# Shaping a minibinder against a MutT-like protein

The starting design is a helical minibinder of 63 residues. Its third and fourth helices lie against exposed hydrophobic loops of the target, a MutT-like protein from Intrasporangiaceae, with salt bridges around the edges.

Target sequence: MSPARARTSAGILPIHVGADGVVRVLIGHMGGPLWARKDERAWSIIKGEFDPETESPRQAAEREWAEETGLPVPQGDWFEMGTVKQSGGKVVHAFAVLVTEPFDVPAGAGNTVTTQWPPRSGTSITFPEIDRTQWCTLQEAGPRVVAAQEAFLERLELPQ

Starting binder: DFFEELFENYSEEERVEILREYFKREMGFTDEDLEVFEIFIKELVKLGYEEFLEAFEKLIDFR

Here is the predicted structure of the unmutated complex.
């Protein structure tokens, strides 16, 4: 699992159109001490890595959704958002799901990271991979998500 | 590999500066963000390449 090369991940991007006509998406804030106070470029679609030899991107997106949120896969109309390439050559697949009502992700439902920090200190820290989620307008989400993922938001604005 | 070249070809002090530029350009960090990260960056550059990759993945590039 630790090759020094391109990796593939997949995720679900829930979308809601409110009564005000405003499009909102549900994204997660990256956890841990390095990200805790950063807002810009510190958010991501809810995603995770998978082995394309054993899972399709859709299967992986659904599995990772359950792992990170503890919720059933969102119900609604599904749309393939395609891929983006993040730094380090990581490829991200996204699937949008248009839901009829926004929902909350329970705190503490997802994966945690435990690591020794500082290095060689004998002290460990533990933090969630995603420390909170939020429904954001496209305008709010743009500066918040990992820069490569802006492409997913732009694709939502195009006729398809 | 950018990180492998970083550890093969540069001193610790050079690695700090290169990583600061990496965070600014590739990850959108401001100078204020980098003040918070400075202690982490200085610790990360002291590691061997494989230890660096593990720490980077867990703290910065998580899954």
């Amino acid at each position: 699992m630790s090759p020094a090369r391109a990796r593939t991940s997949a995720g679900i991007l829930p979308i809601h159109v409110g009564a005000d006509g405003v499009v909102r998406v549900l994204i997660g804030h990256m956890g841990g001490p390095l990200w805790a106070r950063k807002d810009e470029r510190a958010w991501s679609i809810i995603k995770g890595e998978f082995d394309p030899e054993t899972e399709s991107p859709r299967q992986a997106a659904e599995r990772e959704w359950a792992e990170e949120t503890g919720l059933p896969v969102p119900q609604g109309d599904w749309f393939e958002m395609g891929t983006v390439k993040q730094s380090g050559g990581k490829v991200v697949h996204a699937f949008a799901v248009l839901v009829t009502e926004p929902f909350d992700v329970p705190a503490g439902a997802g994966n945690t990271v435990t690591t020794q920090w500082p290095p060689r200190s004998g002290t460990s820290i533990t933090f969630p991979e995603i420390d909170r989620t939020q429904w954001c307008t496209l305008q709010e989400a743009g500066p918040r998500v990992v820069a490569a993922q802006e492409a997913f938001l732009e694709r939502l604005e195009l006729p398809q | 590999d950018f990180f492998e070249e970083l550890f093969e070809n540069y001193s610790e002090e050079e690695r700090v500066e290169i990583l600061r530029e990496y965070f600014k350009r590739e990850m959108g960090f401001t100078d204020e963000d980098l003040e918070v990260f400075e202690i982490f960056i200085k610790e990360l550059v002291k590691l061997g390449y494989e230890e660096f990759l593990e720490a980077f993945e867990k703290l910065i590039d998580f899954r």

All structures and effects on binding here are a model's informed guesses, and none is measured. Each variant carries replacements made in the parent, the best design so far.

## The faces of helices 3 and 4

What happens on changing phenylalanine 40 to leucine and lysine 58 to arginine?

Result: Predicted affinity falls, and the parent stays. Binder Phe40 rests on target Pro33, Leu34 and Trp117, and binder Lys58 on target Val113 and Thr115. The variant cannot be placed reliably, and either replacement could be responsible.

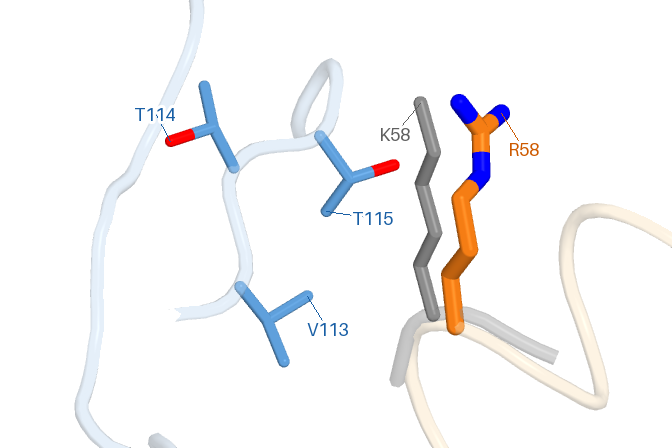
Lysine 58 to arginine near target Val113, Thr114 and Thr115, with the old side chain gray, the new one orange and target residues blue. Only one of the repeated predictions is pictured each time, with dashes for its possible hydrogen bonds; the text goes by what most predictions agree on, which may be fewer bonds.

What about leucine 53 to methionine?

Result: Predicted affinity holds steady, so the parent remains. Neither side chain at this helix 4 position makes lasting contact with the target.

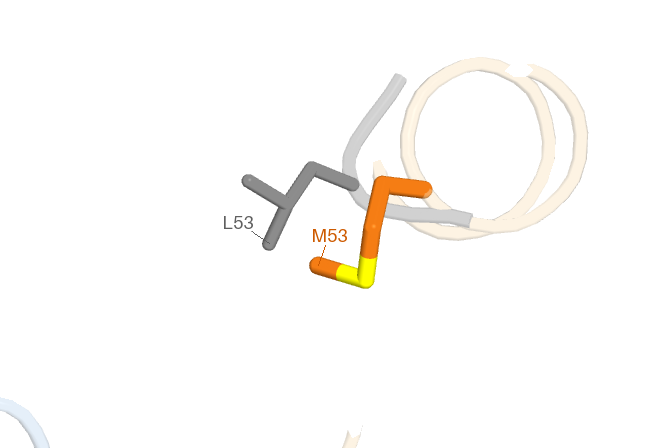
Leucine 53 to methionine, with no target residue near enough to draw.

How does phenylalanine 40 to leucine fare with arginine 63 to glutamate?

Result: Predicted affinity is lower, and the variant is dropped. The binder's terminal Arg63 only grazes target Lys47 and Glu49, and the new complex is too uncertain to interpret. Both Leu40 variants decline, suggesting that the aromatic ring matters, though neither isolates it.

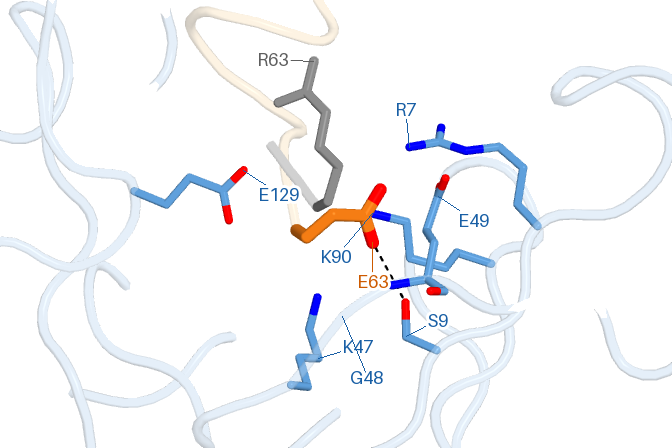
Arginine 63 to glutamate near target Lys47, Glu49 and Lys90.

Does changing aspartate 33 to glutamate matter?

Result: Predicted affinity barely moves, leaving the parent in place. The longer acid on helix 3 still pairs with target Lys38. Elsewhere, binder Glu57 loses its salt bridge to target Arg7.

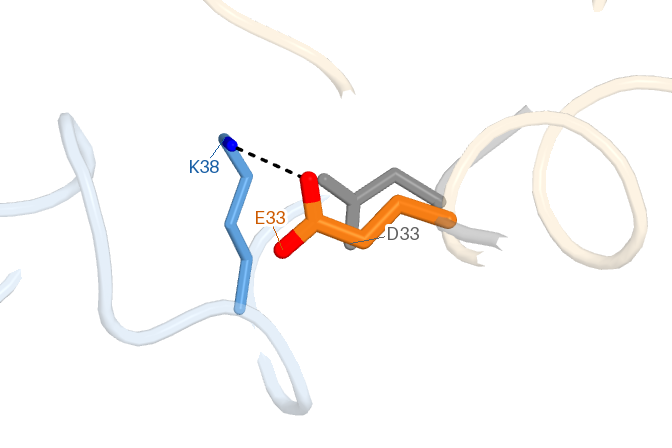
Aspartate 33 to glutamate beside target Lys38.

And aspartate 33 to threonine with glutamate 57 to aspartate?

Result: Predicted affinity falls, and neither replacement is kept. One removes the charge facing target Lys38, while the other shortens the acid reaching target Arg7. Weaker charge pairing is plausible, but no dependable pose emerges to confirm it.

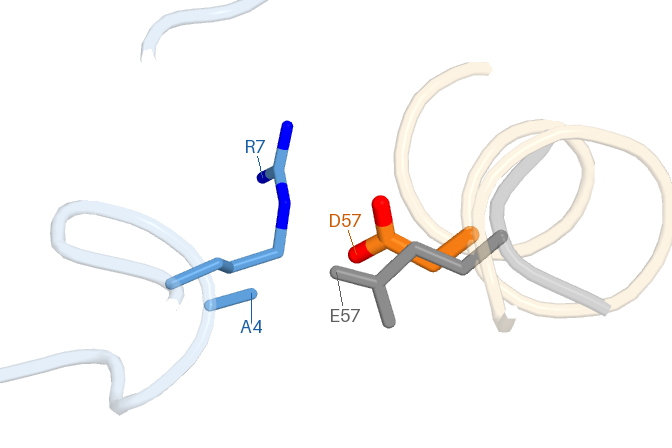
Glutamate 57 to aspartate near target Ala4 and Arg7.

## The C-terminal tail and its neighbours

What follows from valine 36 to glutamate together with phenylalanine 62 to proline?

Result: Predicted affinity rises, and this variant becomes the parent. On helix 3, Glu36 forms a salt bridge with target Arg37, where valine had no steady partner. In the tail, Pro62 keeps phenylalanine's contact with target Met30 and adds backbone hydrogen bonds to target Lys47 and Lys90, perhaps by restricting the chain's shape. The whole binder also shifts, so the credit cannot be divided.

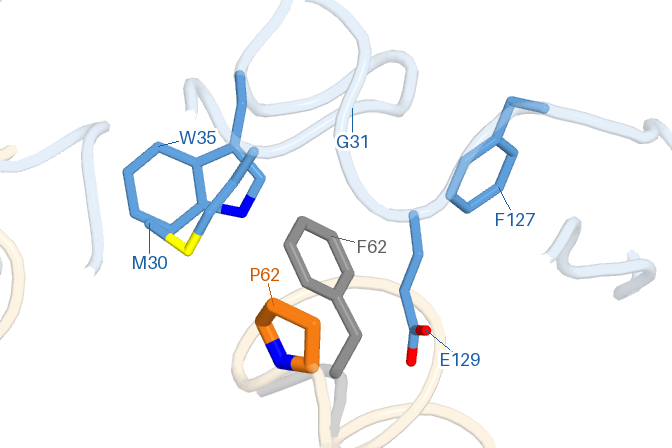
Phenylalanine 62 to proline near target Met30, Trp35 and Phe127.

Where does leucine 59 to threonine lead?

Result: Predicted affinity is about the same, and the parent stands. Leu59, late in helix 4, lies against target Pro33, Thr115, Trp117 and Phe127. The smaller threonine retains only the Trp117 packing and a backbone hydrogen bond to target Trp35, so bulk seems optional here.

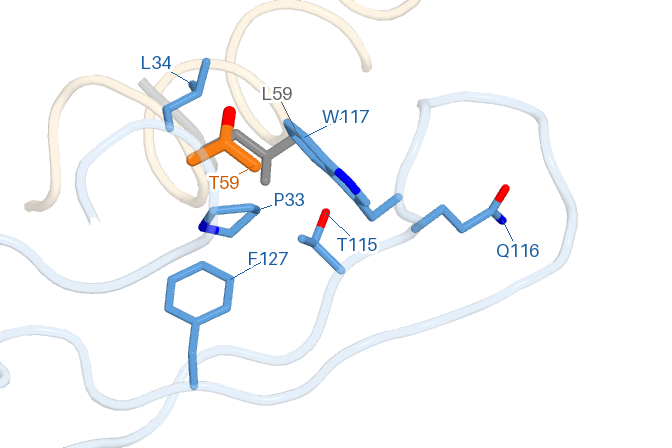
Leucine 59 to threonine among target Pro33, Thr115, Trp117 and Phe127.

What of its neighbour, isoleucine 60 to valine?

Result: Predicted affinity is higher, and Val60 is carried forward. Both residues touch target Leu34 and hydrogen-bond through the backbone to target Trp35. The smaller side chain may let the tail settle, since binder Asp61 gains a backbone hydrogen bond to target Lys90.

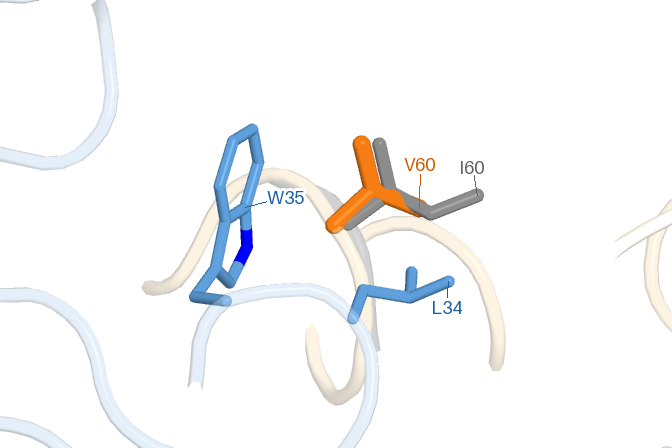
Isoleucine 60 to valine beside target Leu34 and Trp35.

How does the design respond to arginine 63 to isoleucine?

Result: Predicted affinity rises, giving a new parent. Binder Arg63 has been forming a salt bridge with target Glu64, but close to the like charge of the target's own Arg63. Isoleucine instead nestles against target Met30, Ser44, Lys47 and Ile130, keeping a backbone hydrogen bond to Lys47. Hydrophobic burial probably suits this end better than a mix of attraction and repulsion.

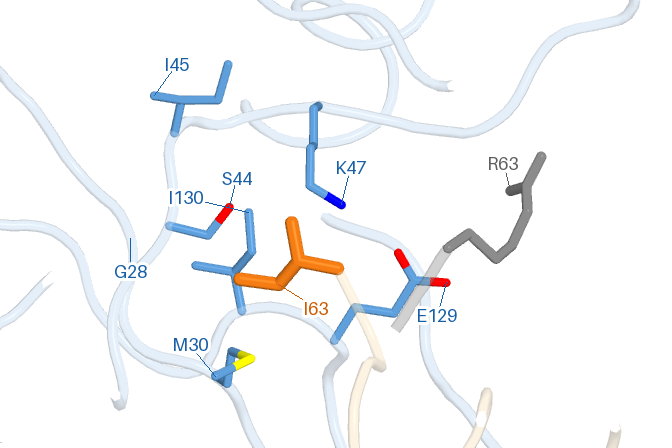
Arginine 63 to isoleucine near target Met30, Ser44, Lys47 and Ile130, with the old binder laid onto the new pose.

## The flanks and the hydrophobic centre

What comes of glutamate 26 to isoleucine plus glutamate 43 to glutamine?

Result: Predicted affinity falls sharply, and the parent is retained. On helix 2, Ile26 only brushes target Ser87, against which glutamate packs. On helix 3, Gln43 still meets target Pro119 but forfeits the salt bridge to target Arg120, which binder Glu51 takes up. Binder Phe37 and Phe40 also lose some packing, so the damage may extend beyond the missing charges.

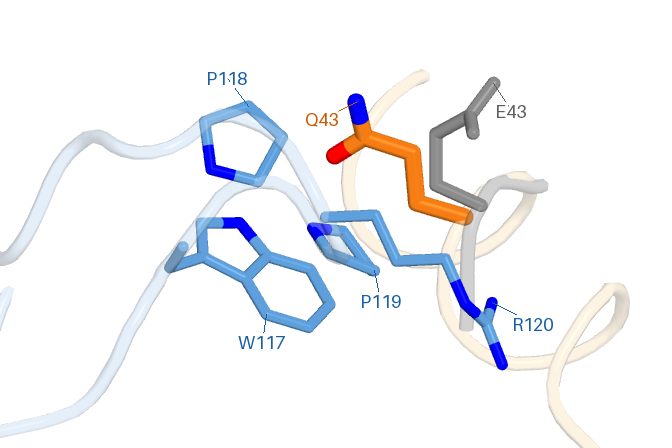
Glutamate 43 to glutamine near target Trp117, Pro119 and Arg120.

What does leucine 53 to methionine do in this parent?

Result: Predicted affinity is essentially unchanged, so leucine stays. Methionine just reaches target Arg7, which leucine does not, but so light a touch apparently adds little.

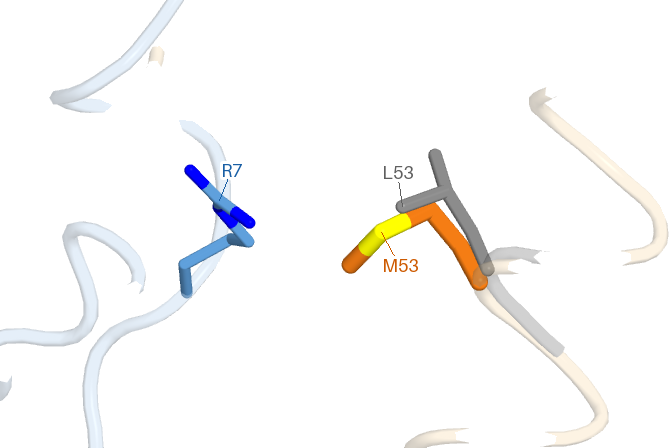
Leucine 53 to methionine near target Arg7.

And leucine 59 to methionine?

Result: Predicted affinity stays level, and the parent is kept. Methionine preserves leucine's packing and adds target Leu34, while binder Val60 loses that contact. New hydrogen bonds, from binder Tyr22 to target Ser87 and from binder Lys58 to the backbone of target Thr114, bring no net benefit.

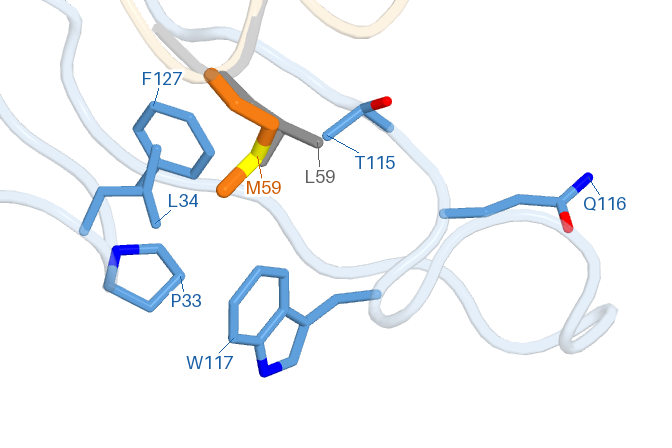
Leucine 59 to methionine among target Pro33, Leu34, Trp117 and Phe127.

What is the effect of phenylalanine 37 to glutamate?

Result: Predicted affinity is lower, so phenylalanine stays. Its ring, on helix 3, covers target Pro33, Leu34 and Trp117. Glutamate keeps only Leu34 and gains a salt bridge to target Arg37, which seems poor compensation for the lost hydrophobic cover.

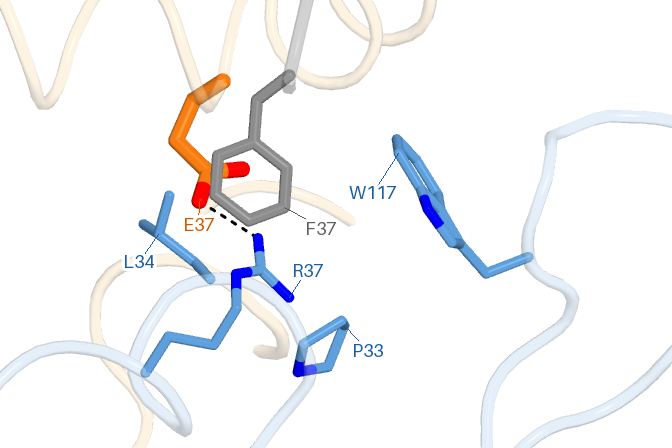
Phenylalanine 37 to glutamate near target Pro33, Leu34, Arg37 and Trp117.

How do methionine 27 to leucine and leucine 59 to threonine behave together?

Result: Predicted affinity rises, and both enter the parent. Leu27 on helix 2 merely skims target Trp35, on which methionine rests. Thr59 again sheds packing, holding on to target Trp117 and the backbone bond to Trp35. The hydrogen bonds from binder Tyr22 and Lys58 return, but they also accompany Met59, so the contacts leave the gain unexplained. Thr59 alone is neutral in an earlier parent, and Leu27 is never tested alone.

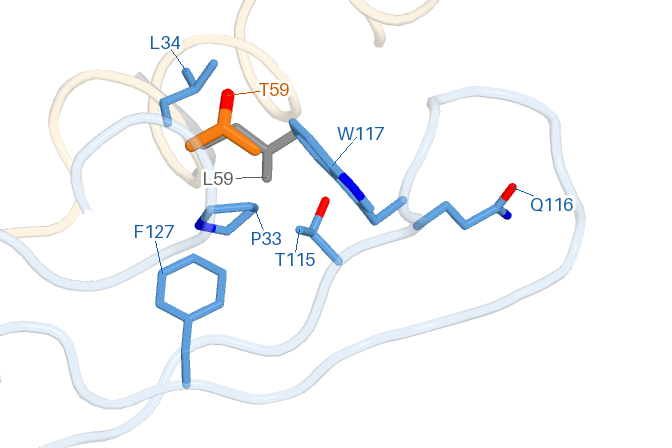
Leucine 59 to threonine near target Thr115, Trp117 and Phe127.

What about glutamate 26 to aspartate?

Result: Predicted affinity hardly changes, and Glu26 remains. The shorter acid only grazes target Ser87 and Ala147, suggesting that close packing on Ser87 is dispensable at this position.

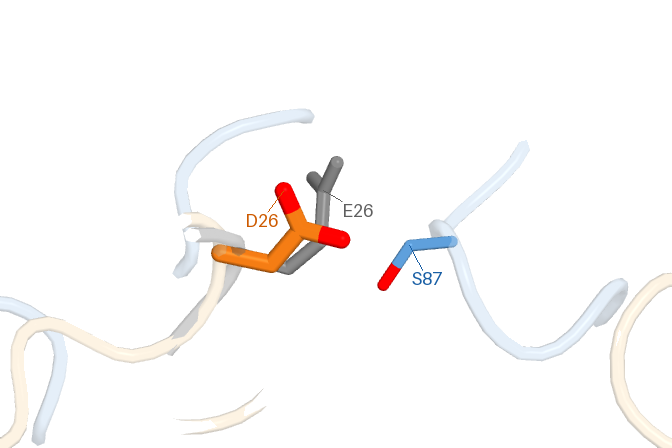
Glutamate 26 to aspartate beside target Ser87.

What happens with aspartate 1 to glycine and aspartate 33 to glutamate?

Result: Predicted affinity is similar, and neither is adopted. The binder's first residue gives up only a faint contact with target Gly88, while Glu33 maintains the salt bridge to target Lys38.

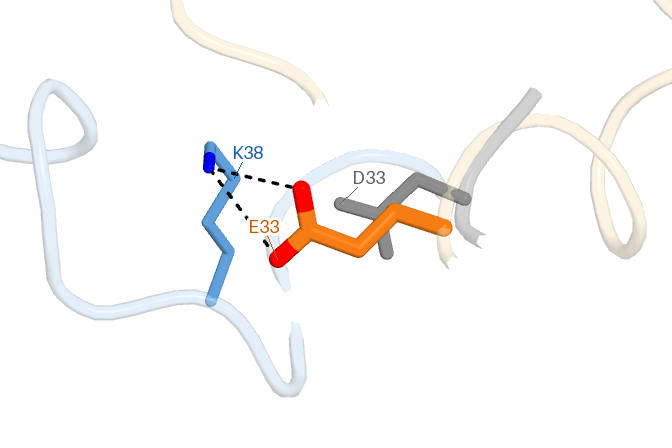
Aspartate 33 to glutamate beside target Lys38.

And leucine 53 to methionine with alanine 55 to valine?

Result: Predicted affinity neither rises nor falls appreciably, so the parent continues. Neither original helix 4 residue steadily touches the target. Met53 now leans on target Arg5 and Val55 brushes target Thr115 and Pro119, while binder Lys58 loses its packing on Thr115.

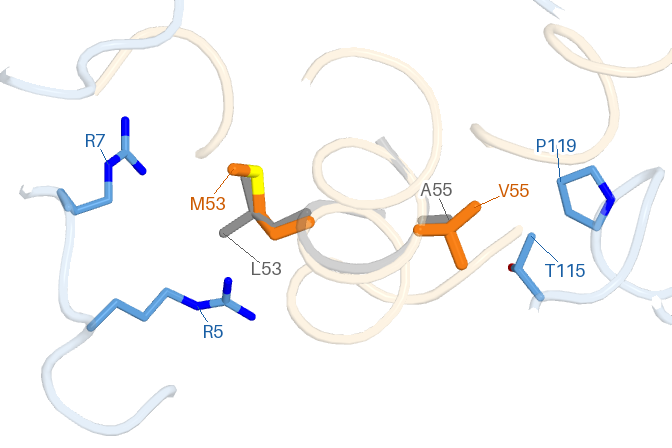
Leucine 53 to methionine and alanine 55 to valine, near target Arg5, Arg7, Thr115 and Pro119.

What do phenylalanine 23 to arginine and proline 62 to arginine bring?

Result: Predicted affinity is much lower, and the variant is set aside. Either residue at binder position 23 only skims target Leu34. Arg62 leaves target Met30 for Trp35 and hydrogen-bonds to the backbone of target Gly31 and Glu129. The binder shifts, trading Asp33's salt bridge to target Lys38 for one to Arg37. Losing proline's rigidity may contribute, but Arg23 could also disturb the binder's own packing.

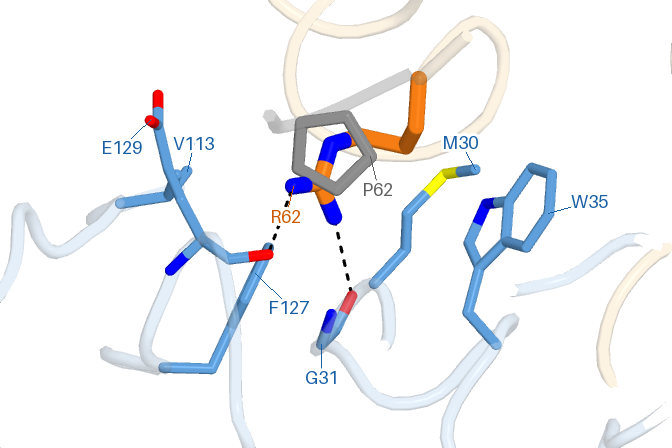
Proline 62 to arginine near target Met30, Gly31, Trp35 and Glu129.

## What this target wants

The best design carries Leu27, Glu36, Thr59, Val60, Pro62 and Ile63. Its predicted affinity is far higher than the starting design's, and its interface is modelled with confidence.

Final binder: DFFEELFENYSEEERVEILREYFKRELGFTDEDLEEFEIFIKELVKLGYEEFLEAFEKTVDPI

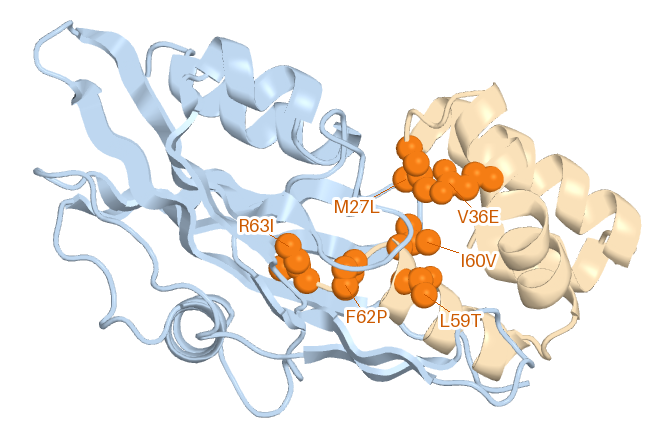
The final complex, with the target pale blue, the binder pale orange and side chains that differ from the start as orange spheres.

The predictions favor aromatic cover for target Pro33, Leu34 and Trp117, supplied by binder Phe37 and probably Phe40. They favor acids facing the surrounding positive charges: binder Asp33 or Glu33 for target Lys38, Glu36 for Arg37, Glu43 for Arg120, Glu57 for Arg7, and Asp61 for Lys47 and Lys90. Support for these comes from contacts and paired replacements rather than individual removals.

At the binder's C-terminal end, the predictions favor compact hydrophobic residues: Val60 on target Leu34, Pro62 on Met30, and Ile63 against Met30 and Ile130. Binder position 59 accepts leucine, methionine or threonine, and position 53 matters little.

The models argue against putting an acid at binder position 37, removing the acids at 26 and 43 together, or introducing arginines at 23 and 62 together. A new salt bridge at the expense of hydrophobic packing is a trade to avoid here.